The starting design was an antibody Fv set against an ImmA/IrrE family metallo-endopeptidase from Sporomusaceae, where it covered a patch of helices and adjoining loops. All structures and outcomes were computed rather than measured, so every effect on binding is a prediction.

Target sequence: MNIPLRIRNLIKRHDTNDPYKIAKELGITVLAVELPERTYGIFKRVLGRKYVLVNDSLPEGIQRFIVAHELGHFLMHPGYSYYRMENRGYYASTKKEEEADQFALLLLKNNM

Starting design: VH: QVQLVQSGSELKKPGASVRISCKASGYTFTDYMINWVRQAPGQGLEWMGWIKAKTGKPTYAQAFTGRFVFSLDTSVNTAYLQINSLEAGDTAVYYCAREGGRDNPDPSYWGQGTLVTVSS VL: QSALTQPPSASGSPGQSVTISCTGTSSNRGRILIFSWYQQHPGSAPKLIIYEVFNRPSGVPDRFSGSKSGNTASLTVSGLQAEDEADYYCSSLVSIKAYVFGGGTKLTVL

Predicted structure:
């Protein structure tokens, strides 16, 4: 997967690297809410609506990174968020999580 | 221009309490979190926790959940660190530091530090 | 607080490049997501020089660069200057209650 190319194309398409603006344009509602201490964020579908929930105990800059990370899963890993919810977190794909981390780091990199 | 100015050095005996102030200027105080960081003489940096200025809700690192109290006075744009029941091991420089903001989550704007010396 | 391991020292001559490593050794099940780097001269507060692995705050020269591979971050100082002689700390959020600094690396300019 060529994540740098996907990031360049995504920024060009949306005319921004702001994950909150990109989420809005993709029809994803982002909410800062109370979550369990070990949970940074989660993507979920509720009645056909798309949500990214971020832990409101995190600094806003970390919340921004988590939104970018979950956007990475949404765009690169179709069905993965459902798989994670179905398995109650018993198994997470290390490769998919690293790809979403790389996606987020590159989306938020100032000199790209 | 963001500036954090801390209160002066303190010399205390074991068992006393101290309160360090951190007065902020150059930004909207309630928009950003304030971190507290300790550095014992000749040692590394140790994160103590942060406080949300909007809500006054503190988060403490596990090692600092007892004798250390973060608080705020938003009317004078000031954060406080209180250390109760001082021990000799509390001798350190204590820094306050504001997060960089929405694009920069790390402690980015630092106070000058406050030396607290605890000796018998 | 040994969740982030750094070498205790590093050195280089003026004009050379030096790389300082920072390896996550946390017992948490999660990955180390974001690494940052601080520079501290004696008697001064730390200064943030790299955040979110790659990004330089305004005013930080581009000869400071960051990278990451797995749970290891690297700070590279190129074109080494005498003023770069300082202590360097990496940092990361390893859990909601555990923002952690590495043990520090003393960089000597020979």

With each chain numbered sequentially, heavy M33, W50 and P105 lay over the target's P59 to I62 stretch. Light L33 and I34 met target F65, while light I96 rested against target E37, Y40 and L58. Light Y51 and CDR-L2 ran along target L105 to N110. Each mutant was built on the best design so far, the template, and compared with it.

Heavy R102Y/light Y51F gave a large predicted loss. The new CDR-H3 tyrosine lay against target R64 instead of Y20. Removing the hydroxyl from light Y51, a framework residue, cost its hydrogen bond to target N110, and light N55 lost its bond to the target L108 backbone. These polar losses were a plausible cause, although neither mutation was tested alone.

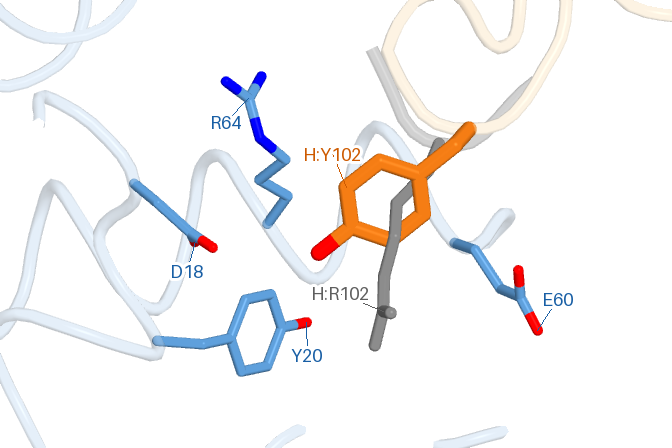
Heavy R102Y, with the old side chain gray, the new one orange, and target D18, Y20, E60 and R64 blue. Throughout, dashed lines are the polar contacts of just the one model drawn; the text goes by what most predictions agree on, which may be fewer bonds.

With heavy P105S/light N55F, the modelled interaction became much weaker. The serine bonded to the target G61 backbone, but the phenylalanine could not reproduce asparagine's hydrogen bonds to the backbone of target L108 and N110. The pose shifted, and new contacts elsewhere apparently did not compensate.

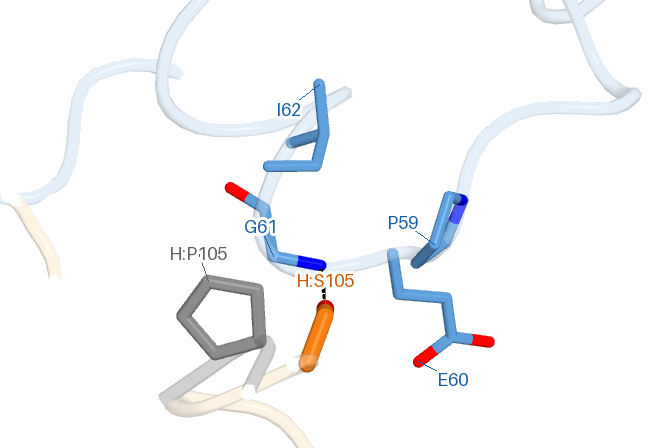
Heavy P105S beside target P59, G61 and I62.

Light I34L left predicted binding about the same. Both isomers are hydrophobic, and both rested on target F65 from CDR-L1.

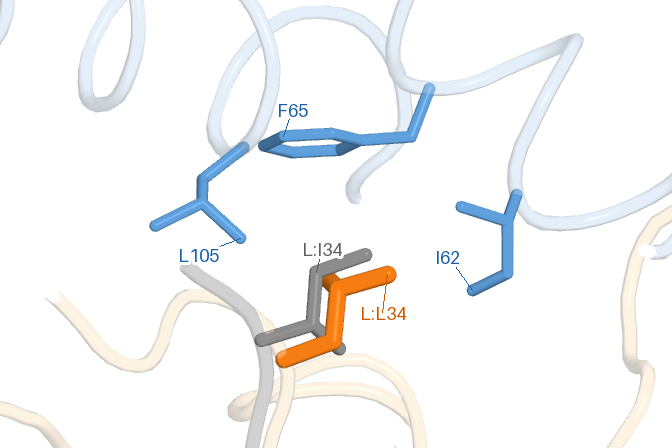
Light I34L with target I62, F65 and L105.

Light R31M/L33M also had a neutral predicted effect. Light residue 31 gave up its salt bridges to target E97 and D101, while light residue 33 moved from target F65 to D101. The salt bridges may have been worth little, as often happens when charges are equally well satisfied by water.

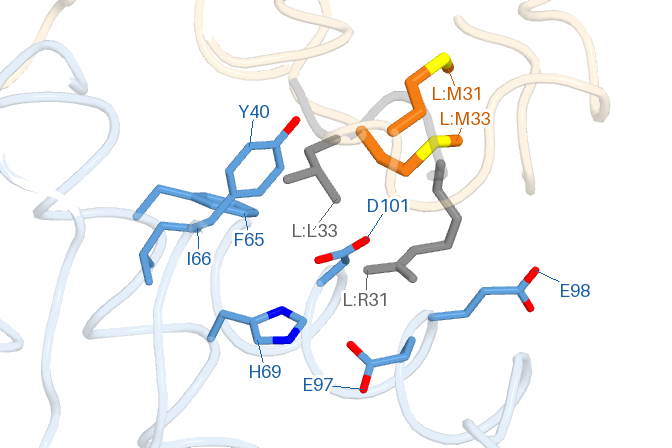
Light R31M/L33M near target F65, E97 and D101.

The predicted effect of heavy R102I/light V94W was negative. Heavy residue 102 again exchanged target Y20 for R64, and the CDR-L3 tryptophan only grazed target Y40, as valine had. These contacts did not clearly explain the loss.

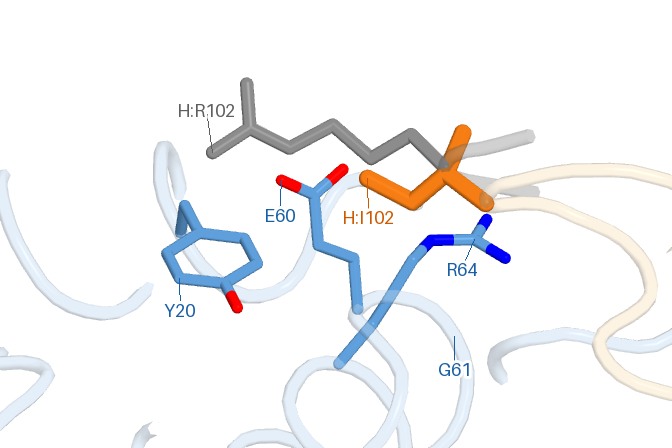
Heavy R102I with target Y20, E60 and R64.

Heavy R102M/light L33F made no appreciable difference to the modelled interaction. The methionine touched target R64 in place of Y20, and the phenylalanine target D101 in place of F65. Heavy R102 thus appeared replaceable, which cast suspicion on the light mutations paired with its earlier substitutions.

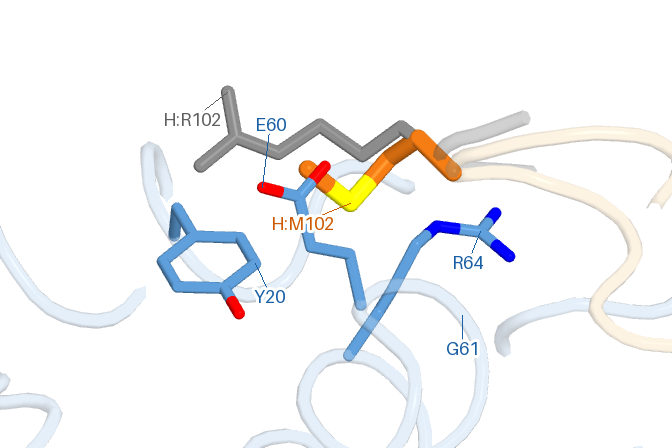
Heavy R102M near target Y20, E60 and R64.

Light F54Q alone produced a large predicted loss. The CDR-L2 ring had lain against target L105 and K109. Glutamine offered a hydrogen bond to the target L105 backbone instead, and neighbouring light N55 lost its bond to target L108. Leucine and the aliphatic stem of lysine make a nonpolar surface, which probably suited a ring better than an amide.

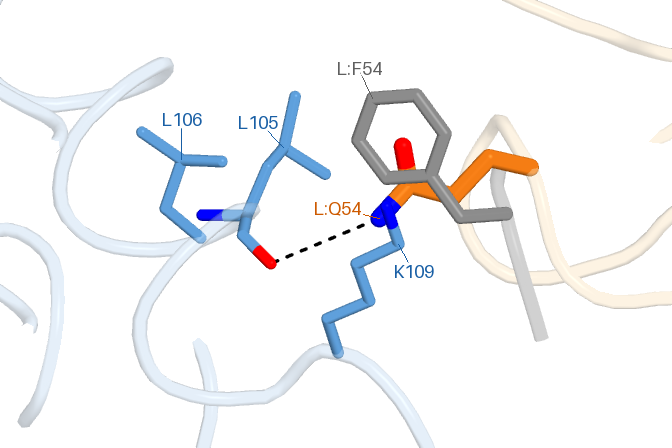
Light F54Q against target L105, L106 and K109.

Heavy G101V/light R56E weakened the modelled interaction. The original residues had only brushed target G61 and N111, respectively, and neither replacement held a contact. Yet the pose moved, breaking the bonds from heavy K52 and light N55 to the backbone of target D56 and L108. Glycine may have allowed a CDR-H3 shape that branched valine resisted.

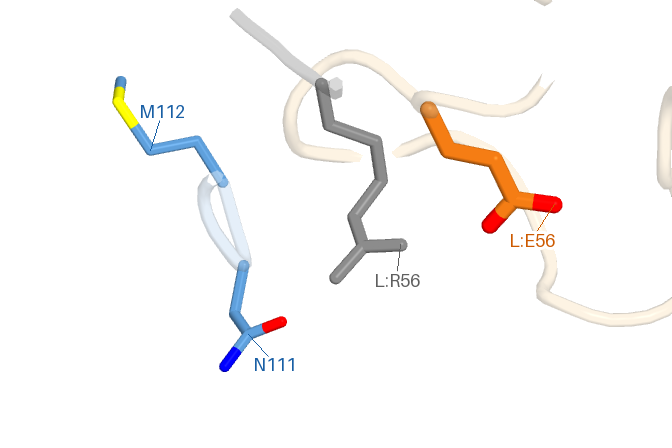
Light R56E beside target N111 and M112.

For light F54E/I96M, the predicted effect was strongly negative. The complex could not be modelled reliably, so the new contacts were unknown. Putting a charge where the ring had covered target L105 was a likely liability, but the methionine's share could not be separated.

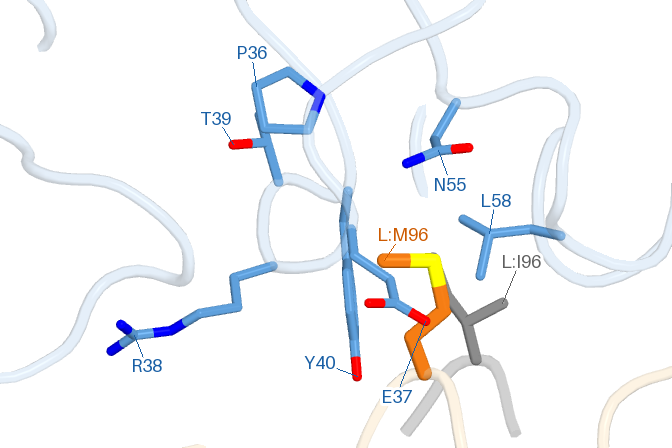
Light I96M with target E37, Y40 and L58.

Light L33G brought a predicted gain and became the template. Leucine had pressed on target F65, whereas glycine merely skimmed target F65, D101 and L105, so added contact was not the explanation. Since methionine and phenylalanine here had belonged to neutral pairs, removing the side chain may have relieved crowding or let CDR-L1 settle differently.

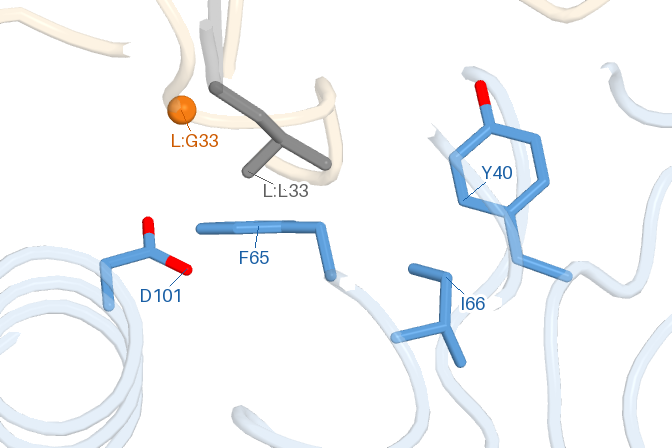
Light L33G near target Y40, F65 and D101.

On this template, light N55V/I96W caused a large predicted loss. Tryptophan reached beyond target E37 and L58 to more of the surrounding loops, but valine lost the asparagine's hold on target L108 to N110. Heavy D103 also slipped off target R64. Both replacements of light N55 had now accompanied large losses, suggesting that its bonds to the target backbone mattered.

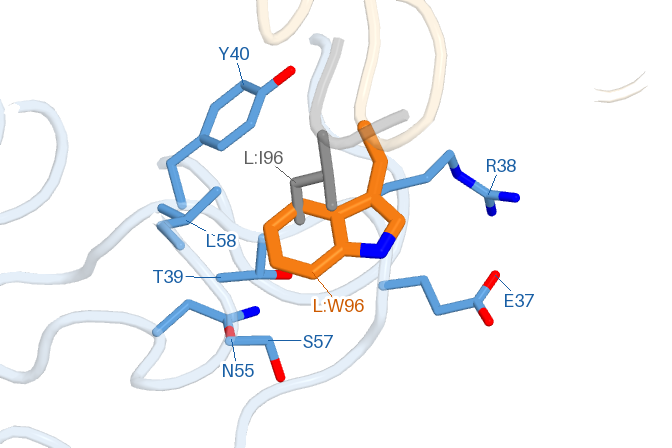
Light I96W among target E37, R38, Y40 and L58.

The modelled interaction grew weaker with light R29I/E52P. In the template, light R29 touched target G89 and hydrogen bonded to target T94 and the A92 backbone; isoleucine kept none of this. Light residue 52 made only glancing contact before and after, although proline could have strained CDR-L2.

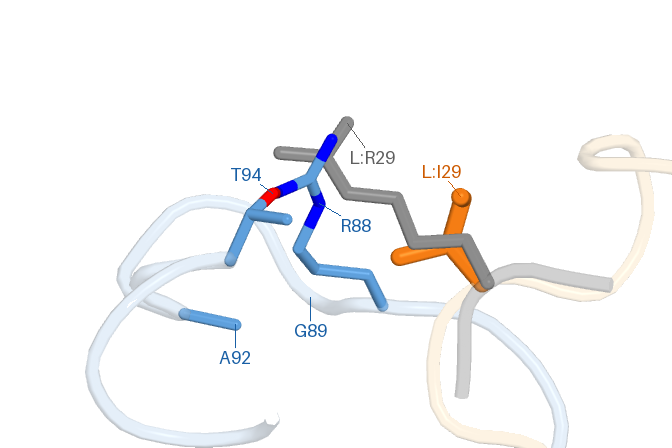
Light R29I with target G89, A92 and T94.

Heavy P105I/light F54W led to a predicted loss. Isoleucine added target P59 to the contacts with G61 and I62, and tryptophan covered target L105, L106 and K109 as phenylalanine had. Apart from heavy D103 losing its packing against target R64, the contacts offered little explanation.

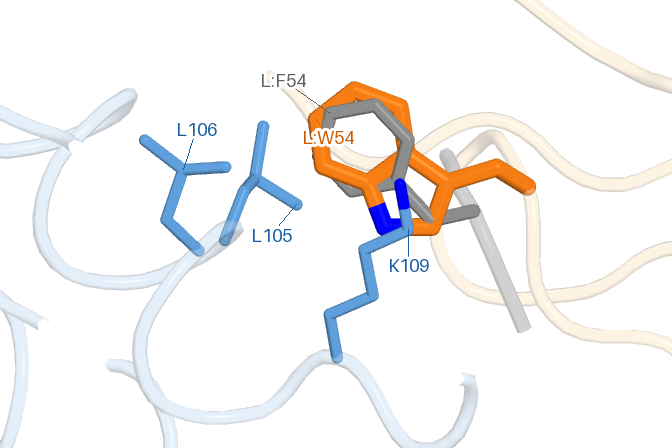
Light F54W against target L105, L106 and K109.

Predicted binding was essentially unchanged by heavy P105E/light R29S. Glutamate kept proline's contacts with target G61 and I62, serine dropped those of arginine, and light K97 picked up target E37. Light R29 therefore seemed dispensable, pointing tentatively to the proline as the problem in light R29I/E52P.

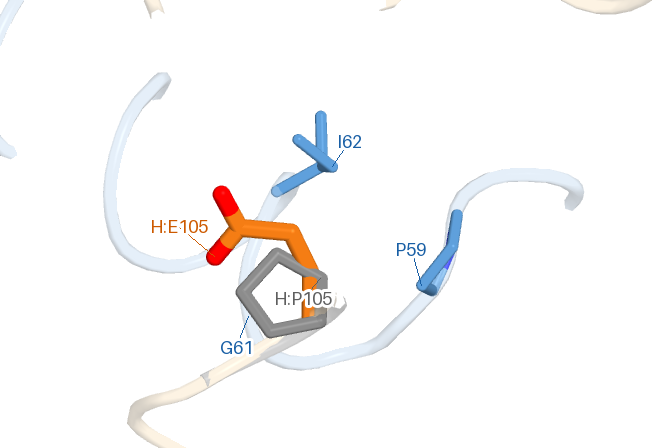
Heavy P105E beside target P59, G61 and I62.

Light R31Q/F54I made the modelled interaction far weaker. Light residue 31 lost the bond its backbone made to target R84 in this template, and heavy K52 let go of target D56. Isoleucine retained target K109 but missed L105 and L106, suggesting that hydrophobicity without the ring's reach was insufficient.

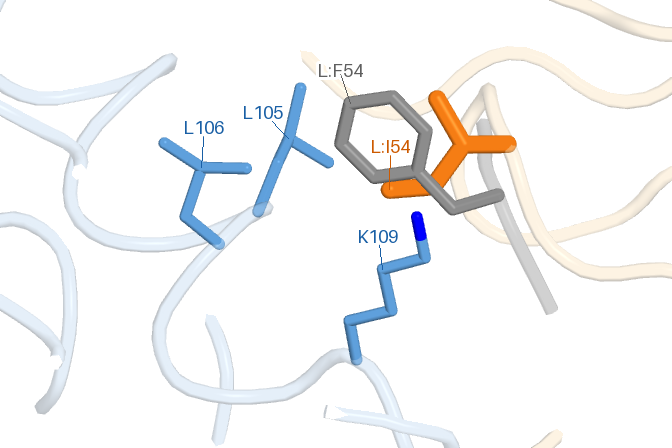
Light F54I with target L105, L106 and K109.

Heavy M33F/light I34L had a positive predicted effect, and both mutations were carried forward. The CDR-H1 phenylalanine extended methionine's contact with target P59 to L58, leucine stayed on target F65, and light I96 gained target R38. Light I34L had been neutral alone, albeit on the earlier template, so the ring's broader nonpolar contact was the likelier source.

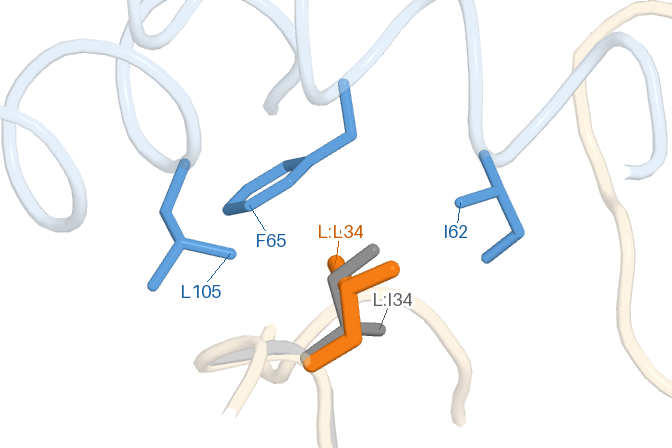
Light I34L near target I62, F65 and L105.

Heavy P107E/light I96F strengthened the modelled interaction and was adopted. Phenylalanine kept target R38, Y40 and L58, added E37, and bonded through its backbone to target Y40. Heavy residue 107 had no lasting target contact in either form, yet CDR-H3 contacts rearranged, with heavy R102 trading a backbone bond to target G61 for one to E60. Better filling by the ring, the rearrangement, or both could have contributed.

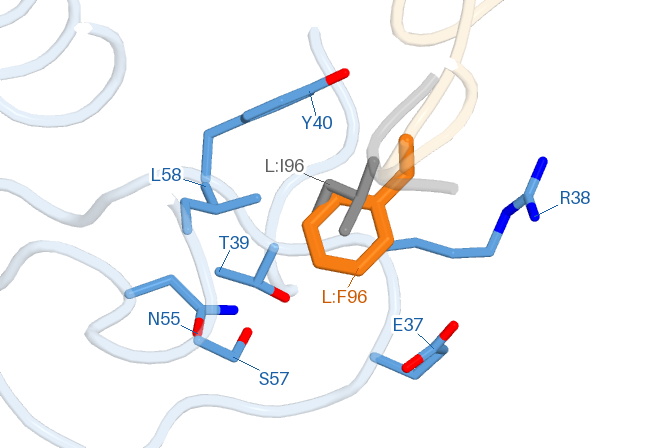
Light I96F among target E37, R38, Y40 and L58.

The best design overall combined heavy M33F/P107E with light L33G/I34L/I96F. It showed a large predicted gain over the start, with a confidently modelled interface.

Final design: VH: QVQLVQSGSELKKPGASVRISCKASGYTFTDYFINWVRQAPGQGLEWMGWIKAKTGKPTYAQAFTGRFVFSLDTSVNTAYLQINSLEAGDTAVYYCAREGGRDNPDESYWGQGTLVTVSS VL: QSALTQPPSASGSPGQSVTISCTGTSSNRGRIGLFSWYQQHPGSAPKLIIYEVFNRPSGVPDRFSGSKSGNTASLTVSGLQAEDEADYYCSSLVSFKAYVFGGGTKLTVL

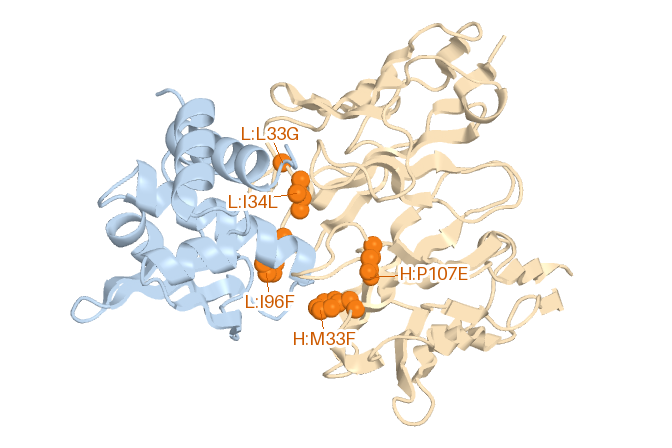
The final complex, with the target pale blue, the binder pale orange, and side chains differing from the start as orange spheres.

Taken together, the predictions favored an intact grip on target L105 to N110: phenylalanine at light 54 for nonpolar packing, asparagine at light 55 for bonds to the target backbone, and probably tyrosine at light 51 for its hydroxyl. They also favored glycine at light 33, with an aliphatic residue at light 34 covering target F65. Phenylalanines at heavy 33 and light 96, facing the target loops around P59 and Y40, were supported only as members of pairs, as was glutamate at heavy 107. The arginines at heavy 102, light 29 and light 31 appeared negotiable. The changes to avoid, on these predictions, were polar or aliphatic substitutes for light F54, hydrophobic substitutes for light N55 and, less certainly, tryptophan at light 54 or residues that restrict the backbone at heavy 101 and light 52.